Scientist: The target is DUF7693 domain-containing protein, from Pseudomonas.
Target sequence: MTPTGETLFLQTNPPTQPRPALSAREVCQILRDAALQTRHLQCLDTRSPVQVDIEGWRLTLDFDGKHLRHCQSCVCPAGREGLFEDWQRYGTDPVSLLSTWELAQIERLLSEGCRST
Starting nanobody, the first reference, numbered straight along the chain: QVQLVESGGGLVQPGGSLRLSCVASGFTLSNVYSNWFRQAPGKEREFVAGVYDYGGPTYYADSVKGRFTVSRDDAKNTVYLQMNSLKPEDTGVYYCKRVDLYIGKALWGQGTQVTVSS

Predicted starting complex, target first:
């Protein structure tokens, strides 16, 4: 159930200059590195949405067992976060920025990694 | 509805300690990443510390590492910031931010003032 006061919760952000949030492009690059296997992807939680670790970058991914749709959130090793609600304001999402080949590689890694045990 | 309430701010002498609390009410959250930020007058808001629910990693800004400790009490739906060896440079409004990692949305508290002064 989505909380009725969800929009009201966000109205309490008076400070104007937070530590910069992760951009969709920053997070896309981490996924691309995993697709190219230049960084290792480890599955932390196999239930949807799945949680993965890519060398200290923690991502929550909307993966249904076959298709990866969105990145819901990411926290980098320095503690910066990126959120679906923020990326969505610009019509972006880290997953939507992947090429079809990169997306297929990530989907394969998730299918194999979250079931390899 | 989910609300965040910060408390524990106040006036303290240099070298003193304070413990900030951030209580979430109206909803029990799982898979939450909780942060503390601070903002001094005339300066940018800066990250202070962050913690995952349920045994995940913690994070600290370099300026507070070794002096501040972020922690949580999941039964009370509360996140703490223990601030030791406080300095005048730690003066500012401290904000709690809690992120629902599954839906990718955040909630901010309204802030609590910390003043470190003789």
């Amino acid at each position: 159930m989505t909380p009725t006061g969800e929009t009201l919760f966000l109205q309490t952000n008076p400070p104007t200059q937070p530590r910069p949030a992760l951009s969709a492009r920053e997070v896309c690059q981490i996924l691309r590195d995993a697709a190219l296997q230049t960084r290792h992807l480890q599955c932390l939680d196999t239930r949807s949405p799945v949680q993965v670790d890519i060398e200290g970058w923690r991502l929550t991914l909307d993966f249904d067992g076959k298709h990866l749709r969105h990145c819901q959130s990411c926290v980098c090793p320095a503690g910066r976060e990126g959120l679906f609600e923020d990326w969505q304001r610009y019509g972006t999402d880290p997953v939507s920025l992947l090429s079809t080949w990169e997306l297929a590689q990530i989907e394969r890694l998730l299918s194999e990694g979250c079931r390899s045990t | 509805q989910v609300q965040l309430v910060e408390s524990g701010g106040g006036l303290v002498q240099p070298g003193g300690s304070l413990r900030l609390s951030c209580v979430a009410s109206g909803f029990t959250l799982s898979n939450v990443y909780s942060n503390w930020f601070r903002q001094a007058p005339g300066k940018e808001r800066e990250f202070v510390a962050g913690v995952y629910d349920y045994g995940g990693p913690t994070y600290y800004a370099d300026s507070v590492k070794g002096r501040f400790t972020v922690s949580r009490d999941d039964a009370k739906n509360t996140v703490y910031l223990q601030m030791n060896s406080l300095k005048p440079e730690d003066t500012g409004v401290y904000y709690c931010k809690r992120v629902d990692l599954y839906i990718g949305k955040a909630l901010w508290g309204q802030g609590t003032q910390v003043t470190v002064s003789s």
Every structure and every verdict on binding here is computed, with no experiment behind it. The first design carries Y59->L in CDR2 with L101->I and I103->F in CDR3. Do these mutations impair binding of the nanobody to the target?

Colleague: Yes, predicted binding is badly impaired, so the reference stays. In the reference, Y59 lies against the target's V75, P77, A78 and G79, L101 rests on S73 and hydrogen-bonds to it through its backbone, and I103 only grazes Q72 and F84. The triple variant gets no reliable modelled placement. Losing the aromatic ring at 59 may contribute, but the three changes can't be separated.

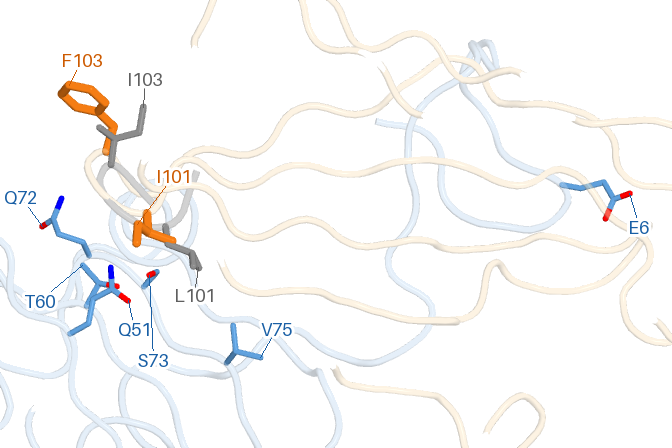
L101->I and I103->F near target residues Q51, Q72, S73 and V75, with the old side chains gray, the new ones orange and the target's residues blue. Here and below, any dashes link polar atoms that lie close in one sampled model; the text follows the consensus of the predictions, so the two can differ.

Scientist: Next is a single mutation in CDR3, G104->L. Can I order it without worrying about losing binding?

Colleague: No, binding is predicted to drop sharply, and the reference is unchanged. G104 pairs backbone to backbone with the target's F84 and E85. With leucine there, the model finds no dependable pose. Since this is the only change, the loss belongs to it; probably the bulky side chain is poorly tolerated where glycine has none.

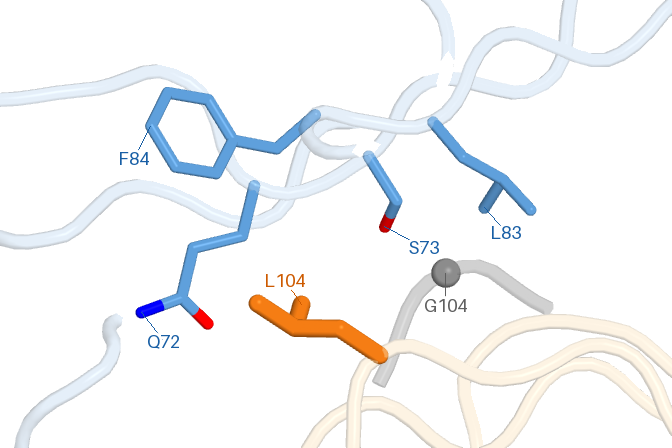
G104->L near target residues Q72, S73, L83 and F84.

Scientist: Now Y59->F, G104->L and K105->Y together. Does this variant weaken or strengthen the association with the target?

Colleague: It weakens it, by a large predicted margin, and the reference stands. Y59 and G104 have the contacts already described, and K105 lies along the target's E85. None of these survives in a trustworthy pose. G104->L is damaging enough alone to account for the result, so the design says little about phenylalanine at 59 or tyrosine at 105.

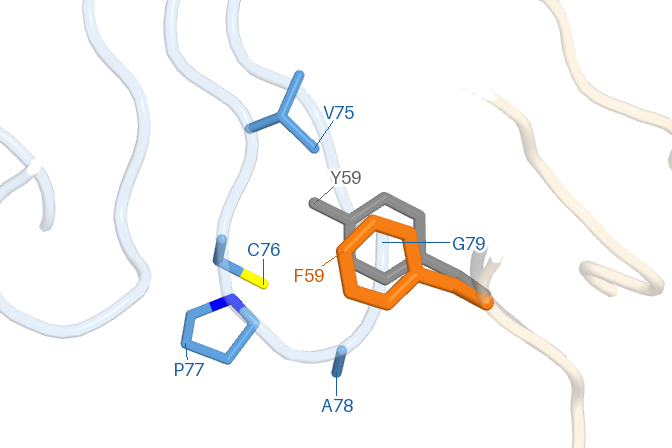
Y59->F, laid onto the earlier design's pose, near target residues V75, C76, P77, A78 and G79.

Scientist: The next design combines N31->D and Y33->R in CDR1 with G104->K in CDR3. Is binding impaired?

Colleague: Yes, and heavily, according to the predictions; the reference holds. N31 hydrogen-bonds to the target's Q51. Y33 rests against V75, G79 and E81, and its side chain also hydrogen-bonds to the backbone of G79. The variant has no well-defined predicted pose. Arginine lacks tyrosine's aromatic ring, which may matter, but position 104 has changed too, so the blame can't be divided.

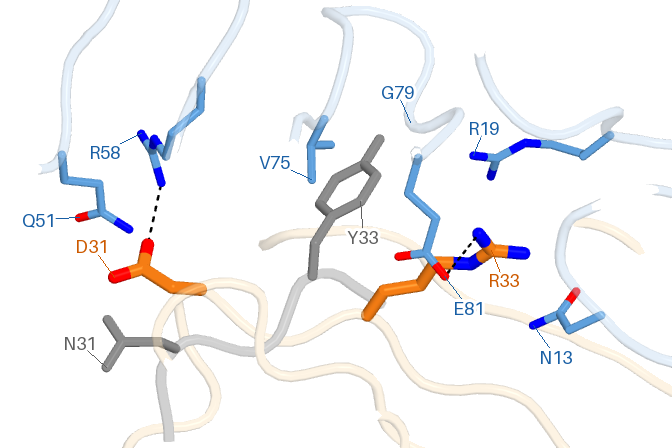
N31->D and Y33->R near target residues Q51, R58, V75, G79 and E81.

Scientist: Could I order G104->V, K105->Y and L107->F, all in CDR3, and expect binding to hold?

Colleague: No, a large loss is expected, and the reference remains. G104 gives up its glycine again, K105 loses the positive charge it holds beside the target's E85, and L107 had no lasting contact to begin with. The model can't place this variant securely. Valine at 104 adds bulk as leucine did, a plausible cause, though not an isolated one.

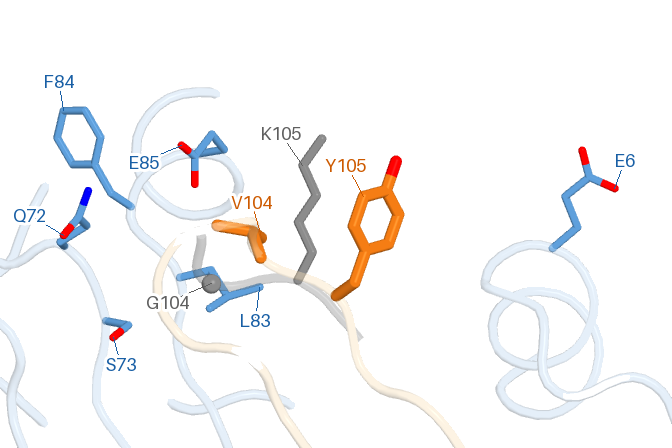
G104->V and K105->Y near target residues Q72, S73, L83, F84 and E85.

Scientist: I103->R is a single mutation in CDR3. Does it weaken or strengthen the association?

Colleague: It does neither; predicted binding is about the same, and the reference is kept as it was. I103 only brushes the target's Q72 and F84, and R103 does likewise. With so little contact before or after, a greasy side chain and a charged one are probably interchangeable in this background.

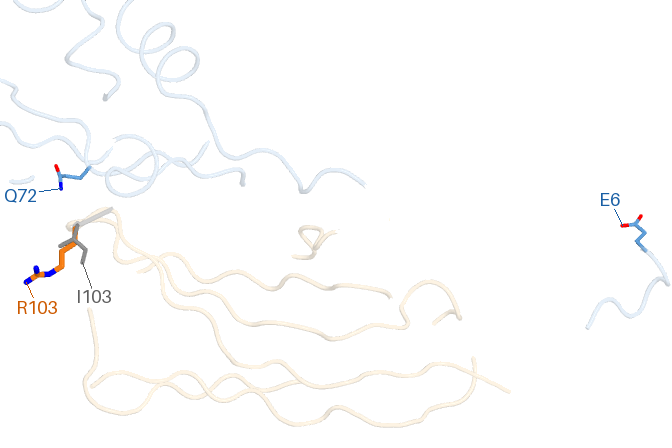
I103->R near target residues E6 and Q72.

Scientist: What about Y33->D in CDR1 with I103->V and L107->Y in CDR3? Do they impair binding?

Colleague: Yes, the predicted loss is large, and the reference stays. Y33 is the residue with the most to lose, since its ring lies on the target's V75, G79 and E81. Aspartate has no ring and would bring a negative charge near E81, a likely problem. Still, the pose is unresolved and three residues changed, so that remains a suspicion.

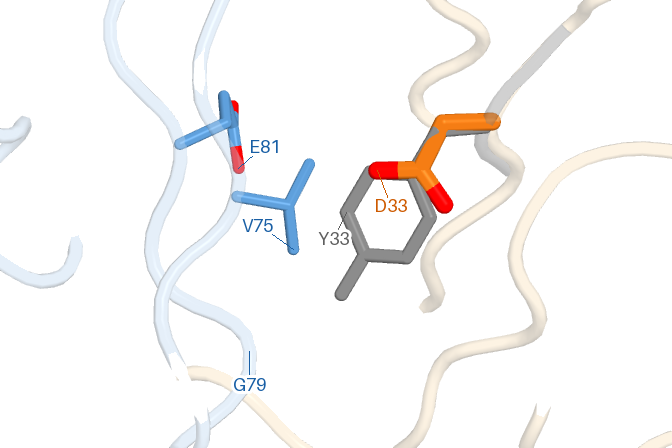
Y33->D, laid onto the earlier design's pose, near target residues V75, G79 and E81.

Scientist: Can I order S30->D, a single mutation in CDR1, without worrying about losing binding?

Colleague: Yes, binding is predicted to hold steady, though with no gain, so the reference doesn't change. Neither S30 nor D30 has a lasting contact with the target. Y102 no longer rests on the target's Q51, with little apparent cost. Position 30 probably sits too far from the interface for its charge to count for much.

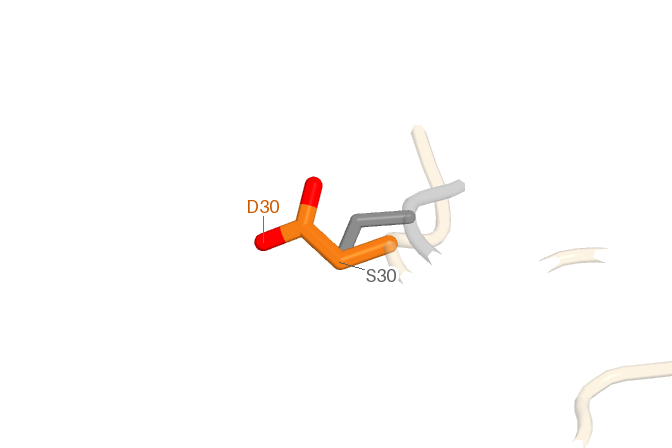
S30->D, with no target residue close enough to be drawn.

Scientist: The next design has Y52->F and Y59->R in CDR2 plus G104->Q in CDR3. Weaker or stronger?

Colleague: Much weaker, by prediction, and the reference is retained. Y52 lies on the target's R58 and V75, Y59 covers the V75 to G79 stretch, and G104 supplies its backbone pairing. No convincing pose comes back. Arginine at 59 swaps an aromatic ring for a charge beside largely nonpolar residues, which may hurt, but glutamine at 104 is an equally good suspect.

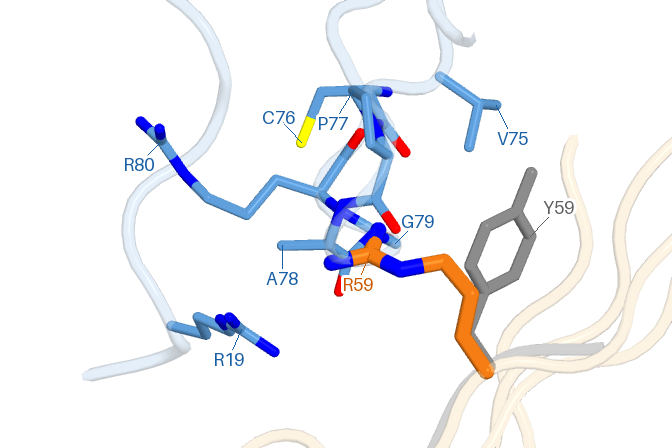
Y59->R, laid onto the earlier design's pose, near target residues V75, C76, P77, A78 and G79.

Scientist: G104->S comes alone. Does this smaller side chain impair binding?

Colleague: Yes, predicted binding is worse, though not as drastically as with leucine, and the reference stays. S104 keeps a modelled place at the interface: its side chain hydrogen-bonds to the backbone of the target's Q72, F84 and E85 and touches F84. However, A106 loses its backbone hydrogen bond to E85. Even a small side chain seems to disturb this stretch.

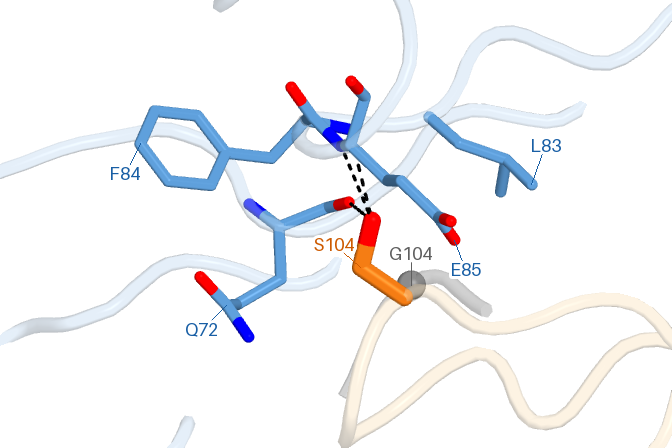
G104->S, with the old binder laid onto the new pose, near target residues Q72, L83, F84 and E85.

Scientist: Can I order Y52->L, a single mutation in CDR2, and keep binding?

Colleague: Yes, binding is predicted to improve, and Y52->L is carried into the new reference. L52 still lies on the target's R58 and V75, as the tyrosine did. N35 loses its hydrogen bond to E81, yet the design comes out ahead. Leucine's nonpolar side chain suits V75, a reasonable but partial explanation.

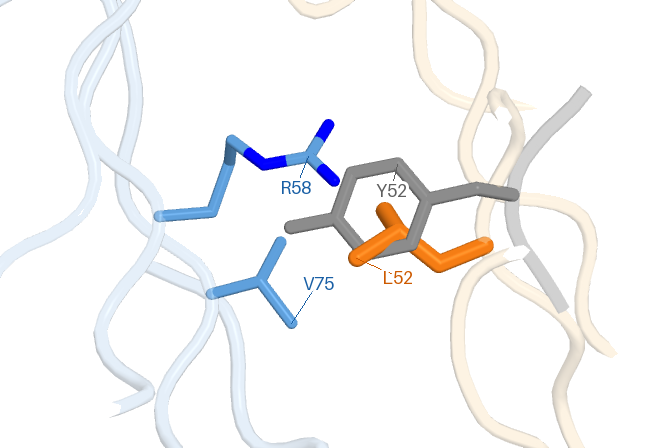
Y52->L near target residues R58 and V75.

Scientist: On that reference, does Y102->N in CDR3 weaken or strengthen the association?

Colleague: It strengthens it, by prediction, and N102 joins L52 in the reference. Y102 hydrogen-bonds to the target's D45 and rests on P49, Q51 and T60. N102 keeps only P49, plus the backbone hydrogen bond to Q72. The whole pose shifts: N31 now touches Q51 and hydrogen-bonds to T60, and L101 reaches V75. The smaller side chain may permit that shift, with the new contacts offsetting those lost.

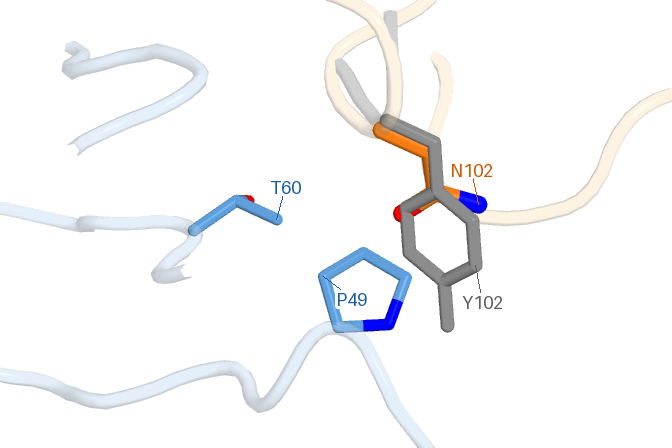
Y102->N, with the old binder laid onto the new pose, near target residues P49 and T60.

Scientist: Next come Y54->I and G55->D in CDR2, with I103->R in CDR3 again. Do they impair binding?

Colleague: No, predicted binding improves, and all three enter the reference alongside L52 and N102. Y54 gives up a hydrogen bond to the target's D45 and its contact with Q51, and I54 and D55 have no steady contacts of their own. R103 still only grazes Q72 and F84. The pose moves, L101 leaves V75, and the unchanged D53 forms a salt bridge with R58. That pairing of opposite charges may help, but no single mutation can claim the gain.

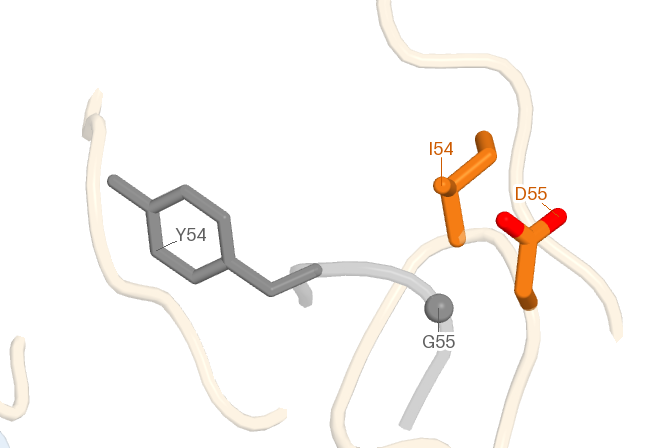
Y54->I and G55->D, with the old binder laid onto the new pose and no target residue close enough to be drawn.

Scientist: Can I now order R103->S without losing binding?

Colleague: No, binding is predicted to drop, so R103 stays. Serine grazes the target's Q72 and F84 just as arginine did. The one listed loss is elsewhere, where L52 no longer rests on R58. The direct contacts at 103 don't explain the result.

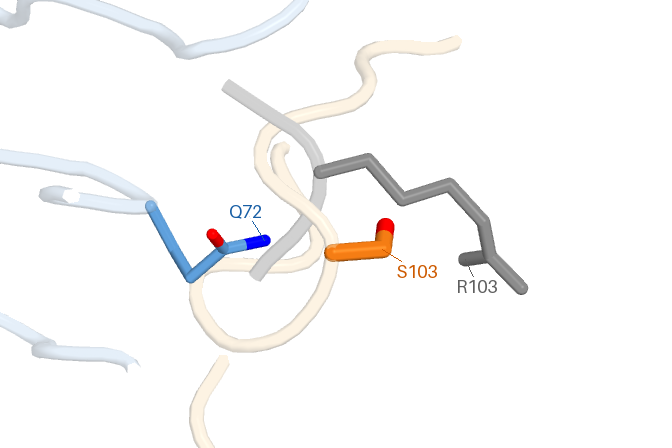
R103->S near target residue Q72.

Scientist: D53->G in CDR2 is combined with N102->D and A106->L in CDR3. Weaker or stronger?

Colleague: Far weaker, by prediction, and the reference is unchanged. D53 holds the salt bridge to the target's R58, N102 touches P49 and hydrogen-bonds to Q72 through its backbone, and A106 does the same to E85. The variant has no pose worth trusting. Glycine can't supply the charge that pairs with R58, one likely cost among three unseparated changes.

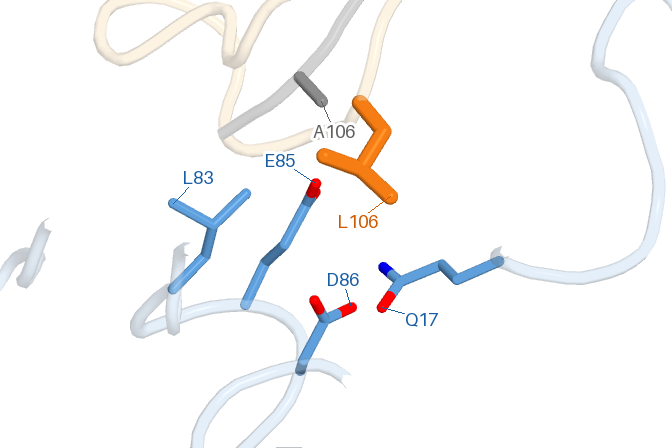
A106->L, laid onto the earlier design's pose, near target residues L83, E85 and D86.

Scientist: And R103->P, on its own?

Colleague: Binding is impaired, with a large predicted loss, and the reference keeps R103. P103 still skims Q72 and F84, N31 trades its hydrogen bond to T60 for one to Q51, and Y59 gains P77. But N102 loses its backbone hydrogen bond to Q72. Proline restricts the backbone, which could well upset its neighbor.

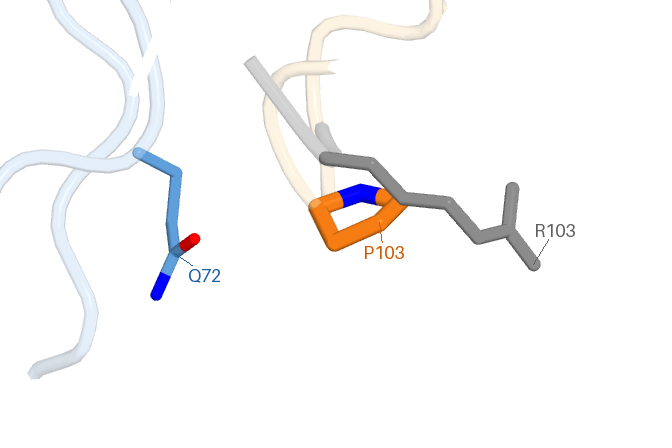
R103->P near target residue Q72.

Scientist: So which design finishes as the best, and what does it carry?

Colleague: The last reference, with Y52->L, Y102->N, Y54->I, G55->D and I103->R. It is predicted to be far better than the starting nanobody.
Final design: QVQLVESGGGLVQPGGSLRLSCVASGFTLSNVYSNWFRQAPGKEREFVAGVLDIDGPTYYADSVKGRFTVSRDDAKNTVYLQMNSLKPEDTGVYYCKRVDLNRGKALWGQGTQVTVSS

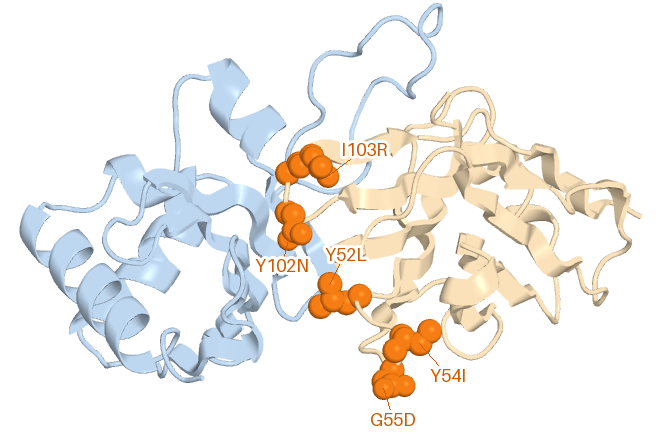
The whole final complex, with the target pale blue, the binder pale orange and the side chains that differ from the start shown as orange spheres.

Scientist: What does this target want from a binder?

Colleague: The predictions favor a CDR3 that runs its backbone along the target, with L101 on S73, N102 on Q72, and G104 and A106 on E85. Position 104 should stay glycine: leucine and serine each lose ground alone, and every combination that replaces it fails. At 102, the smaller, polar asparagine is preferred to tyrosine. At 103, avoid proline; arginine beats serine in the final background, though it made no difference in the starting one.

Around V75 and G79, the predictions favor keeping the aromatic Y33 and Y59. Every design that replaces either does badly, but always with other changes, so that advice is tentative. At 52, nonpolar leucine is favored over tyrosine against V75 and R58. Charge should complement the target: D53 faces R58, K97 pairs with E81, and K105 lies by E85. K97 was never varied, and 53 and 105 changed only in combinations, so these are sensible defaults rather than tested rules.